Client: The target is the hydrogenase maturation factor HypA from Gammaproteobacteria.

Target sequence: MHELSISLKTIDLVVEQAQKHHYRKVTKITLSVGVLSCIEPEALRTGLEMASRETIAQDAEVVIETLPAIAVCQGCRHQFAIENYQDSCPQCHSYQLTVQQGEELQVKHIEVE

Starting binder: MKNKKSIEEYEVDDYYIIVYVQEVEEKDKKGKIKIKLVITIIWSPKKNKEKAKKKLKKLLKKQ

Predicted starting complex, target first:
Amino acid sequence: MHELSISLKTIDLVVEQAQKHHYRKVTKITLSVGVLSCIEPEALRTGLEMASRETIAQDAEVVIETLPAIAVCQGCRHQFAIENYQDSCPQCHSYQLTVQQGEELQVKHIEVE
Amino acid sequence: MKNKKSIEEYEVDDYYIIVYVQEVEEKDKKGKIKIKLVITIIWSPKKNKEKAKKKLKKLLKKQ
Repeated sequence: MHELSISLKTIDLVVEQAQKHHYRKVTKITLSVGVLSCIEPEALRTGLEMASRETIAQDAEVVIETLPAIAVCQGCRHQFAIENYQDSCPQCHSYQLTVQQGEELQVKHIEVE
Repeated sequence: MKNKKSIEEYEVDDYYIIVYVQEVEEKDKKGKIKIKLVITIIWSPKKNKEKAKKKLKKLLKKQ
């Protein structure tokens, strides 16, 4: 459900922008999925395919890349790869962390005709 | 070469969404100039909304 709602809105935005700029077809959509985004890549792929039906994005190639999550410890400033929000700093064991990347879903770019 | 840019914002459920659009000229492998539409859509958790707004304002001013 979550991934389908995101897919529907994403396709709406992609199609709207392509049409606004006078393109007639979207041929490729490249996305980045953050590890901490709580979005399943294959569910997103399926949702995007379903959402694109009967739009100018139908049959577009969908490329999904995974973006690692990076956190910085607020106490000791150590930077590390984080796999979930329950992790602690591996250096000082603090839970006071700032996540700098890996929380977002991003369409990086599309290709159009 | 000048590129057209636009920025739009939305809120949906627990997300703040930024849409940044830029037309870019690129040469293909045969040297022909091709206009590519670069659309960046960022689905940011709402907890990060104020950081995203500050970045958006800065992008609108800088080019």

Consultant: All structures and binding effects here are computed, so treat them as plausible guesses rather than measurements.

Client: The first mutant is Glu8Leu + Ile17Glu + Ile35Leu + Ile39Ser. Binder Glu8 bonds with target Gln17 and Lys20, binder Ile39 rests against target Gln17 and Ile110, and the other two make little contact. Does it weaken the interaction?

Consultant: Yes, the predicted interaction weakens greatly, and no reliable pose emerges. Losing the hydrophobic contact at position 39 may contribute, but the four substitutions can't be separated.

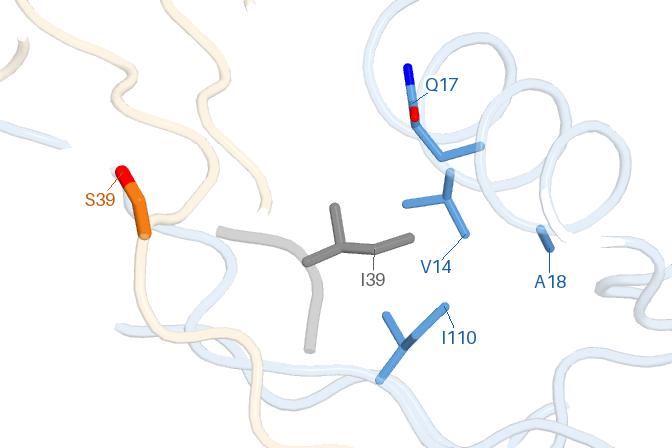
Ile39Ser overlaid on the earlier pose, with the old side chain gray, the new one orange, and target Val14, Gln17, Ala18 and Ile110 blue. Dashes in these pictures mark polar contacts in a single prediction; the text follows the consensus of the predictions, so the two can differ.

Client: Binder Val38 grazes target Lys108 and His109, while binder Ile41 nestles against target Leu13 and Val107, pairing backbones with the latter. Would Val38Ser + Ile41Lys lose grip?

Consultant: Yes, its predicted grip loosens, and its placement becomes uncertain. A charged lysine probably suits that hydrophobic patch poorly, though the serine may also matter.

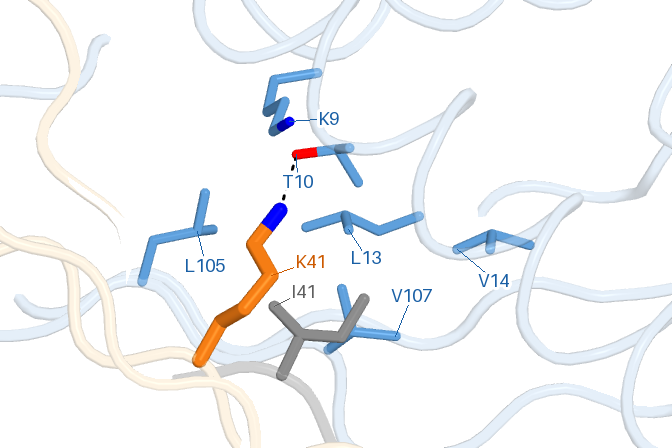
Ile41Lys among target Thr10, Leu13, Val14 and Val107.

Client: Binder Trp43 lies against target Ile6, Lys9 and Leu105, hydrogen-bonding to Thr10 and the Leu105 backbone. With Trp43Leu, is binding tightened or loosened?

Consultant: Loosened, by the look of the prediction, with no dependable pose. Leucine presumably fills less of this space, and it lacks the ring NH that lets tryptophan donate a side-chain hydrogen bond.

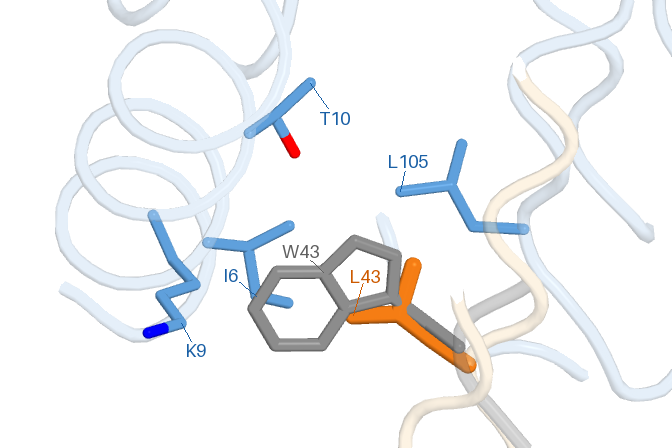
Trp43Leu with target Ile6, Lys9, Thr10 and Leu105.

Client: Binder Val12 just reaches target Lys9, and binder Glu23 leans on target His21. Would Val12Phe + Glu23Leu beat the starting binder?

Consultant: Most likely, yes: predicted binding improves, making this the running best. Phe12 covers target Ser5 and Lys9, while Leu23 keeps the contact with target His21. Either the ring's reach or leucine's nonpolar surface could explain the gain.

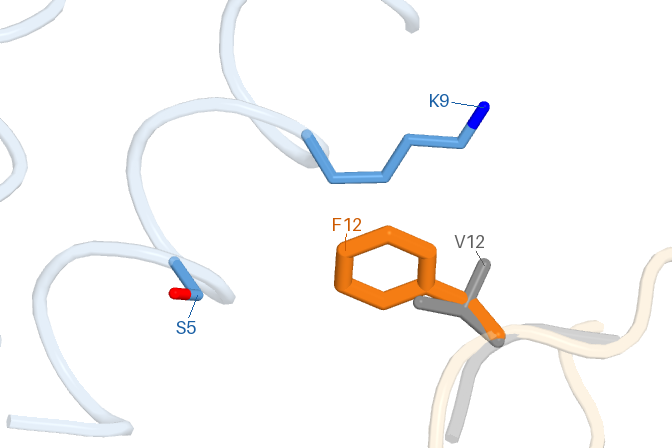
Val12Phe beside target Ser5 and Lys9.

Client: Binder Ile39 touches target Gln17 and Ile110. What is the net effect of Ile39Val on the running best?

Consultant: A net gain in predicted binding, so it carries forward. Valine keeps target Ile110 but leaves Gln17, and binder Leu37 now reaches target Val112. The smaller branched side chain may let the strand settle more comfortably.

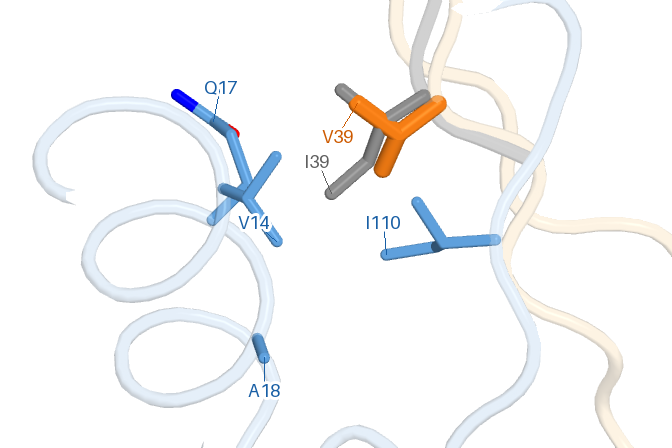
Ile39Val with target Val14, Gln17, Ala18 and Ile110.

Client: Next is Phe12Met + Leu37Asn + Val39Ile + Lys51Arg. Binder Phe12 meets target Lys9; Leu37 meets target His21, Tyr23 and Val112; Val39 meets target Ile110; and Lys51 bonds with target Val99 and Glu103. Is binding up, down or flat?

Consultant: Down, as modelled. Met12 and Arg51 retain those partners, while Asn37 hydrogen-bonds to target Tyr23 but loses Val112. Undoing the helpful valine probably costs something, and a polar residue at 37 may too.

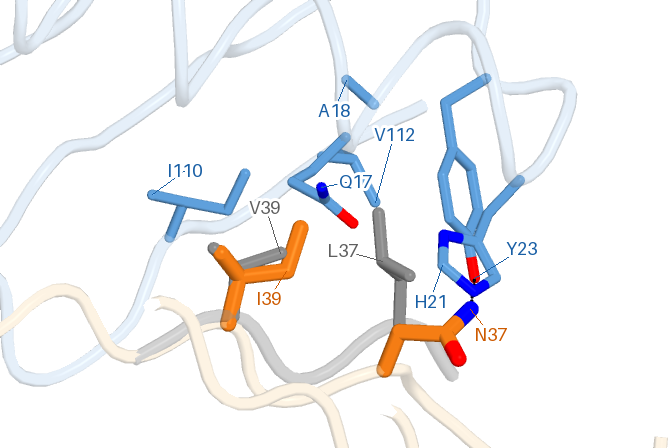
Leu37Asn + Val39Ile near target Gln17, His21, Tyr23, Ile110 and Val112.

Client: Binder Leu23 contacts target His21, Ile35's backbone bonds to target Tyr23, Ile41 contacts target Leu13 and Val107, and Pro45 contacts target Glu103. Does Leu23Tyr + Ile35Phe + Ile41Ser + Pro45Lys weaken the interaction?

Consultant: Yes, it is predicted to be much weaker. Ser41 keeps its backbone pairing with target Val107 but loses Leu13, and the other three make little or no contact. This suggests that strand pairing needs side-chain packing around it.

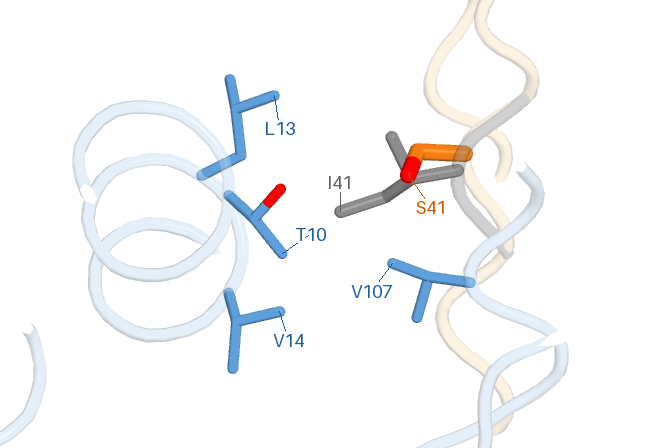
Ile41Ser with target Thr10, Leu13, Val14 and Val107.

Client: Binder Tyr10 and Ile41 share target Leu13, binder Val39 sits on target Ile110, and binder Asn48 hydrogen-bonds to target Glu103. Would Tyr10Leu + Val39Arg + Ile41Ser + Asn48His lose grip?

Consultant: Yes, its computed grip loosens severely. No trustworthy pose shows why, but putting charged and polar groups at two hydrophobic contacts is a plausible cause.

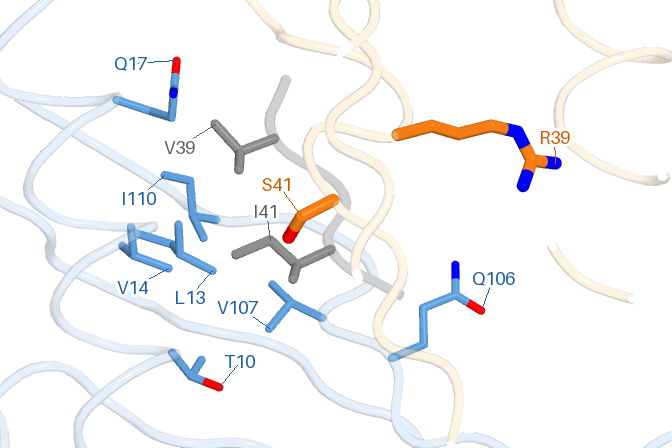
Val39Arg + Ile41Ser overlaid on the earlier pose, near target Leu13, Gln17, Val107 and Ile110.

Client: Binder Val21 rests on target Gln17. With Val21Thr, is binding tightened or loosened?

Consultant: Seemingly neither, in the prediction, so valine stays. The similarly shaped threonine hydrogen-bonds to that glutamine, perhaps just repaying the cost of taking its hydroxyl out of water.

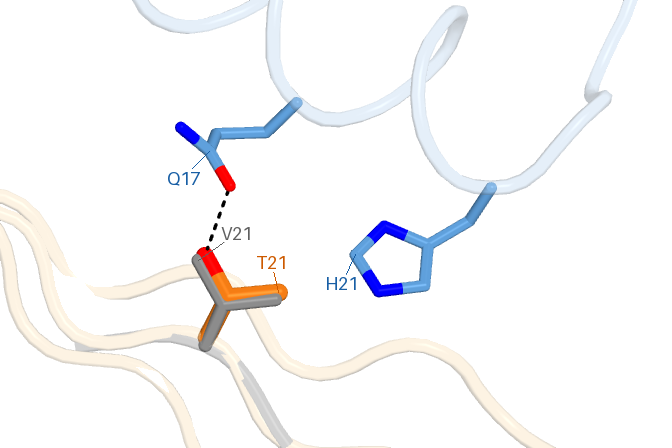
Val21Thr beside target Gln17 and His21.

Client: Would Val39Pro, replacing the valine against target Ile110, beat the running best?

Consultant: Probably not; it is predicted to fall far short. Pro39 only skims target Gln106 and Lys108, while binder Leu37 leaves its usual partners for target Ile110. Proline lacks a backbone NH and fits strands poorly, which may explain the apparent slippage.

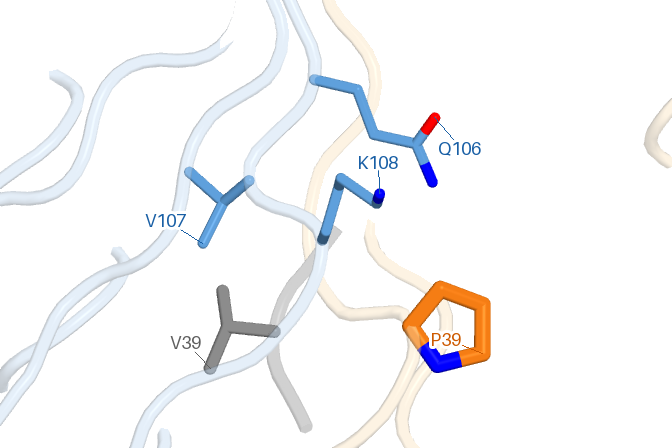
Val39Pro near target Gln106, Val107 and Lys108, with the old binder overlaid on the new pose.

Client: Binder Tyr15 contacts target His2 and Ile6; Ile41, target Leu13 and Val107; Ile42, target Gln106; and Lys47, target Tyr85 and Glu103. What is the net effect of Tyr15Phe + Ile41Ala + Ile42Phe + Lys47Arg?

Consultant: A large net loss in predicted binding, without a credible pose. Alanine may leave a hollow at position 41, although this mutant doesn't isolate it.

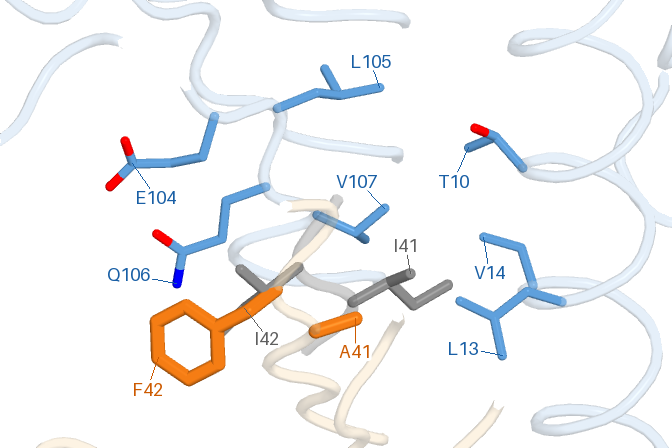
Ile41Ala + Ile42Phe with target Leu13, Glu104, Gln106 and Val107.

Client: Asn48, in a binder loop, hydrogen-bonds to target Glu103. Up, down or flat for Asn48Lys?

Consultant: Down, the prediction says. Lys48 forms a salt bridge to that glutamate, but binder Lys47 loses its own. The neighbouring lysines may be competing for one partner.

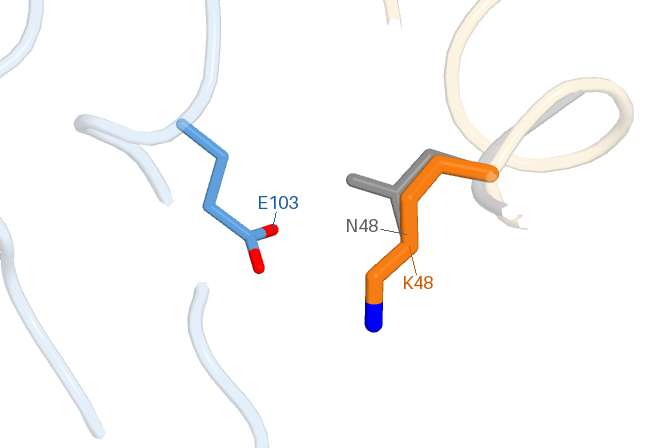
Asn48Lys beside target Glu103.

Client: Binder Ile35's backbone bonds to target Tyr23, Thr40 to the target Lys108 backbone, Ser44 to target Glu104, and Lys47 to target Tyr85 and Glu103. Does Ile35Lys + Thr40Ile + Ser44Ala + Lys47Arg weaken the interaction?

Consultant: No, the modelled interaction tightens, and all four join the running best. Arg47 keeps both partners, while the other three make only glancing contact. Binder Lys55 gains a hydrogen bond to target Gln106, and binder Glu8 no longer sits near the like-charged target Glu16. With several hydrogen bonds lost, the contacts don't clearly explain the gain.

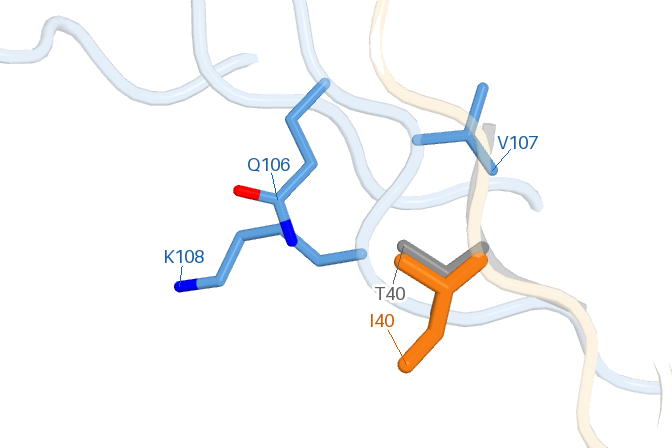
Thr40Ile with target Gln106, Val107 and Lys108.

Client: Binder Tyr16 has no lasting contact with the target. Would Tyr16Phe lose grip?

Consultant: No, its expected grip stays about the same, and tyrosine is retained. Phenylalanine doesn't engage the target either, so the hydroxyl seems unimportant.

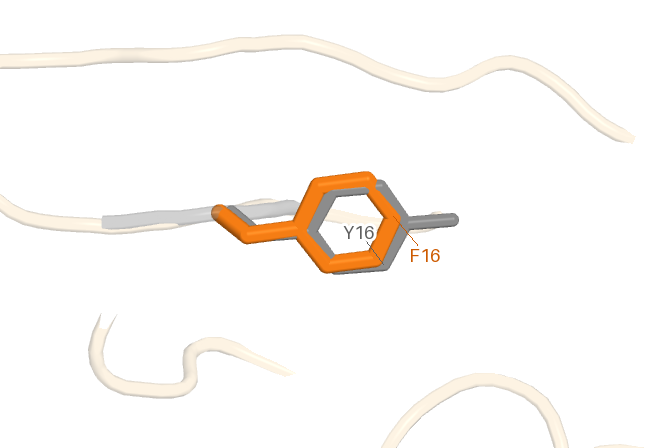
Tyr16Phe, with no target residue near enough to draw.

Client: Binder Leu37 lies on target His21 and Tyr23, Val39 lies on target Ile110, and Pro45 and Asn48 meet target Glu103. With Leu37Ala + Val39Glu + Pro45Gly + Asn48Glu, is binding tightened or loosened?

Consultant: Greatly loosened, going by the prediction. The first three positions lose their packing, and Glu48 puts negative charge beside target Glu103. Lost hydrophobic contact and repulsion probably combine.

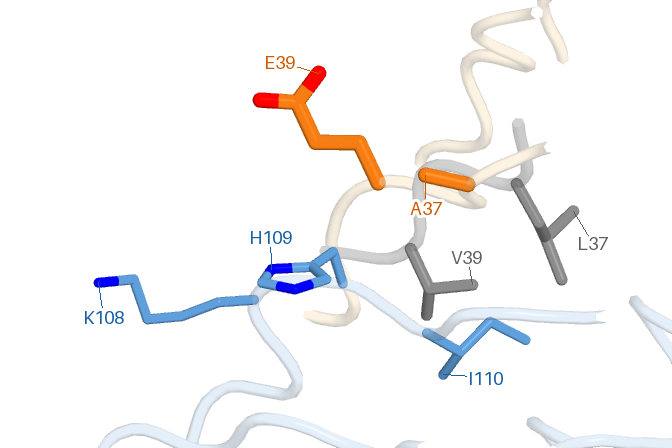
Leu37Ala + Val39Glu near target Lys108, His109 and Ile110, with the old binder overlaid on the new pose.

Client: Binder Tyr15 touches target Ile6, and binder Asn48 bonds to target Glu103. Would Tyr15Phe + Asn48Glu beat the running best?

Consultant: Probably not; its predicted binding is far poorer. Phe15 shifts to target His2, Glu48 again faces target Glu103, and binder Arg47 loses target Tyr85. Repulsion is a likely cause, but the missing tyrosine hydroxyl could also count.

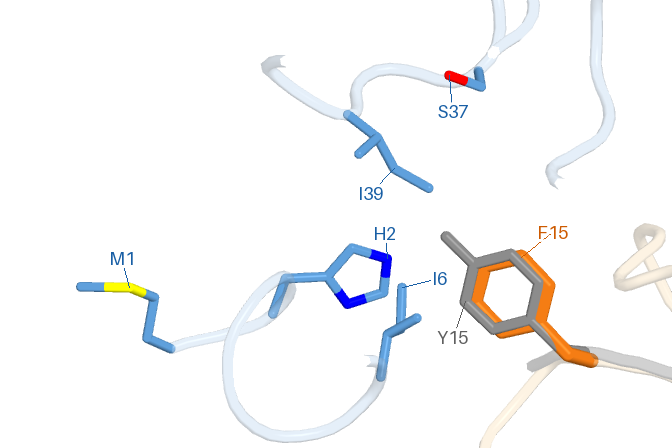
Tyr15Phe near target Met1, His2 and Ile6.

Client: Binder Lys35 brushes target Tyr23, and Leu59, in the binder's helix, brushes target Gln106. What is the net effect of Lys35Arg + Leu59Ala?

Consultant: A net loss in computed binding. Arg35 gains a backbone hydrogen bond to target Tyr23 and Ala59 remains peripheral, so the contacts don't account for it. Perhaps the leucine supports the binder's own fold.

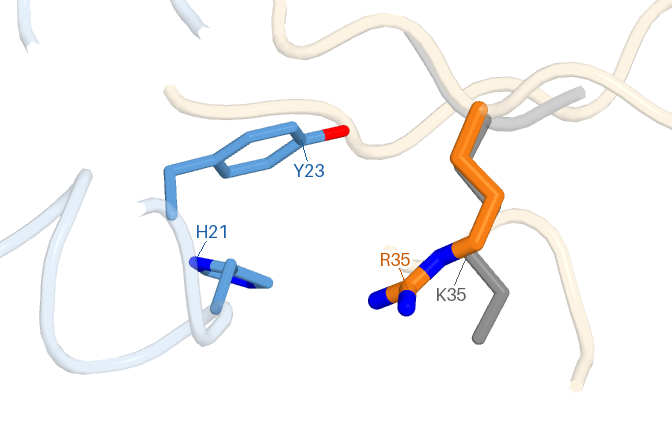
Lys35Arg beside target His21 and Tyr23.

Client: Binder Val19 sits against target Leu13, while binder Lys36 has no consistent target partner. Up, down or flat for Val19Trp + Lys36Leu?

Consultant: Sharply down, as predicted binding goes. Trp19 keeps target Leu13, Leu36 gains target His109 and Glu111, and new backbone bonds form, yet binder Tyr10 loses target Leu13. The bulky tryptophan may crowd its neighbours, though the contacts leave the cause unclear.

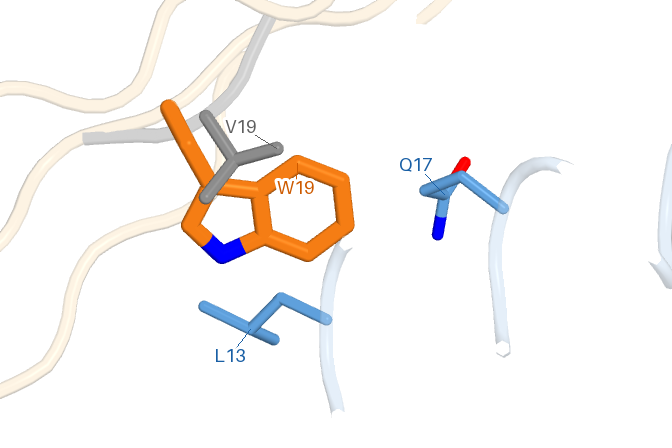
Val19Trp with target Leu13 and Gln17.

Client: Binder Arg47 hydrogen-bonds to target Tyr85 and forms a salt bridge with target Glu103. Does Arg47Leu weaken the interaction?

Consultant: Yes, the predicted weakening is large. Leucine makes neither bond, and binder Pro45 also loses target Glu103. The positive side chain probably anchors this loop.

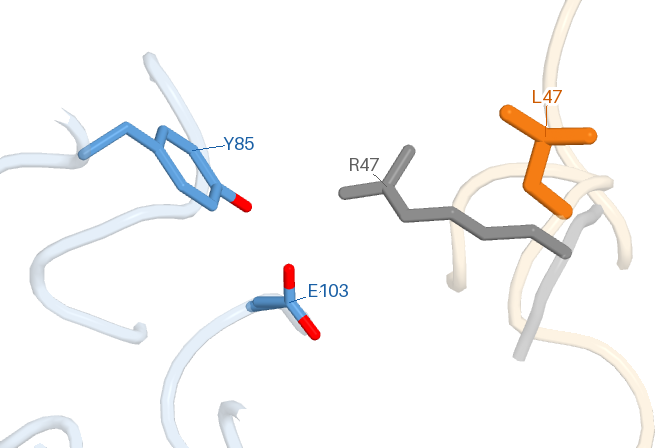
Arg47Leu with target Tyr85 and Glu103.

Client: Which design comes out best overall?

Consultant: The one carrying Val12Phe + Glu23Leu + Ile35Lys + Ile39Val + Thr40Ile + Ser44Ala + Lys47Arg. It is predicted to bind far better than the start, with a confidently modelled interface.

Final sequence: MKNKKSIEEYEFDDYYIIVYVQLVEEKDKKGKIKKKLVVIIIWAPKRNKEKAKKKLKKLLKKQ

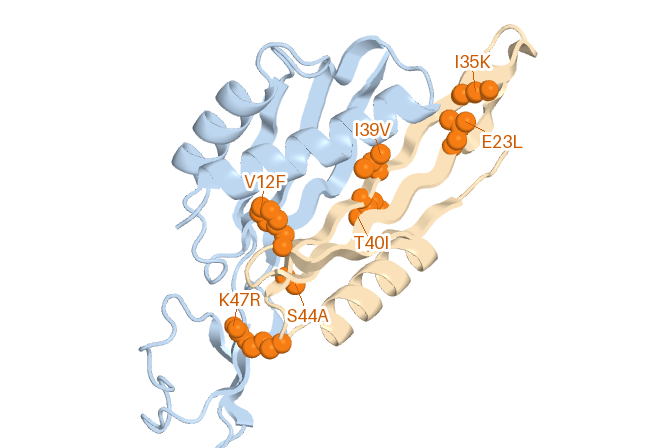
The final complex, with the target pale blue, the binder pale orange, and side chains that differ from the start as orange spheres.

Client: What does this target want from a binder?

Consultant: The predictions favor a binder strand whose positions 41 and 43 pair backbones with target Val107 and Leu105, backed by hydrophobic side chains. Single substitutions support a large tryptophan at 43 and a compact valine at 39. Isoleucine at 41 and leucine at 37 also look important, though that evidence comes from combined changes.

Along the target's helix, they favor nonpolar packing from binder Tyr10, Phe12, Tyr15, Val19 and Leu23, with valine or threonine at 21. Near target Glu103, they favor lysine or arginine at binder position 47 and neutral asparagine at 48.

They disfavor proline at 39, leucine at 43 or 47, and lysine at 48. Less certainly, they also argue against small or polar residues at 37 and 41, polar or charged ones at 39, a bulky ring at 19, and negative charge at 48.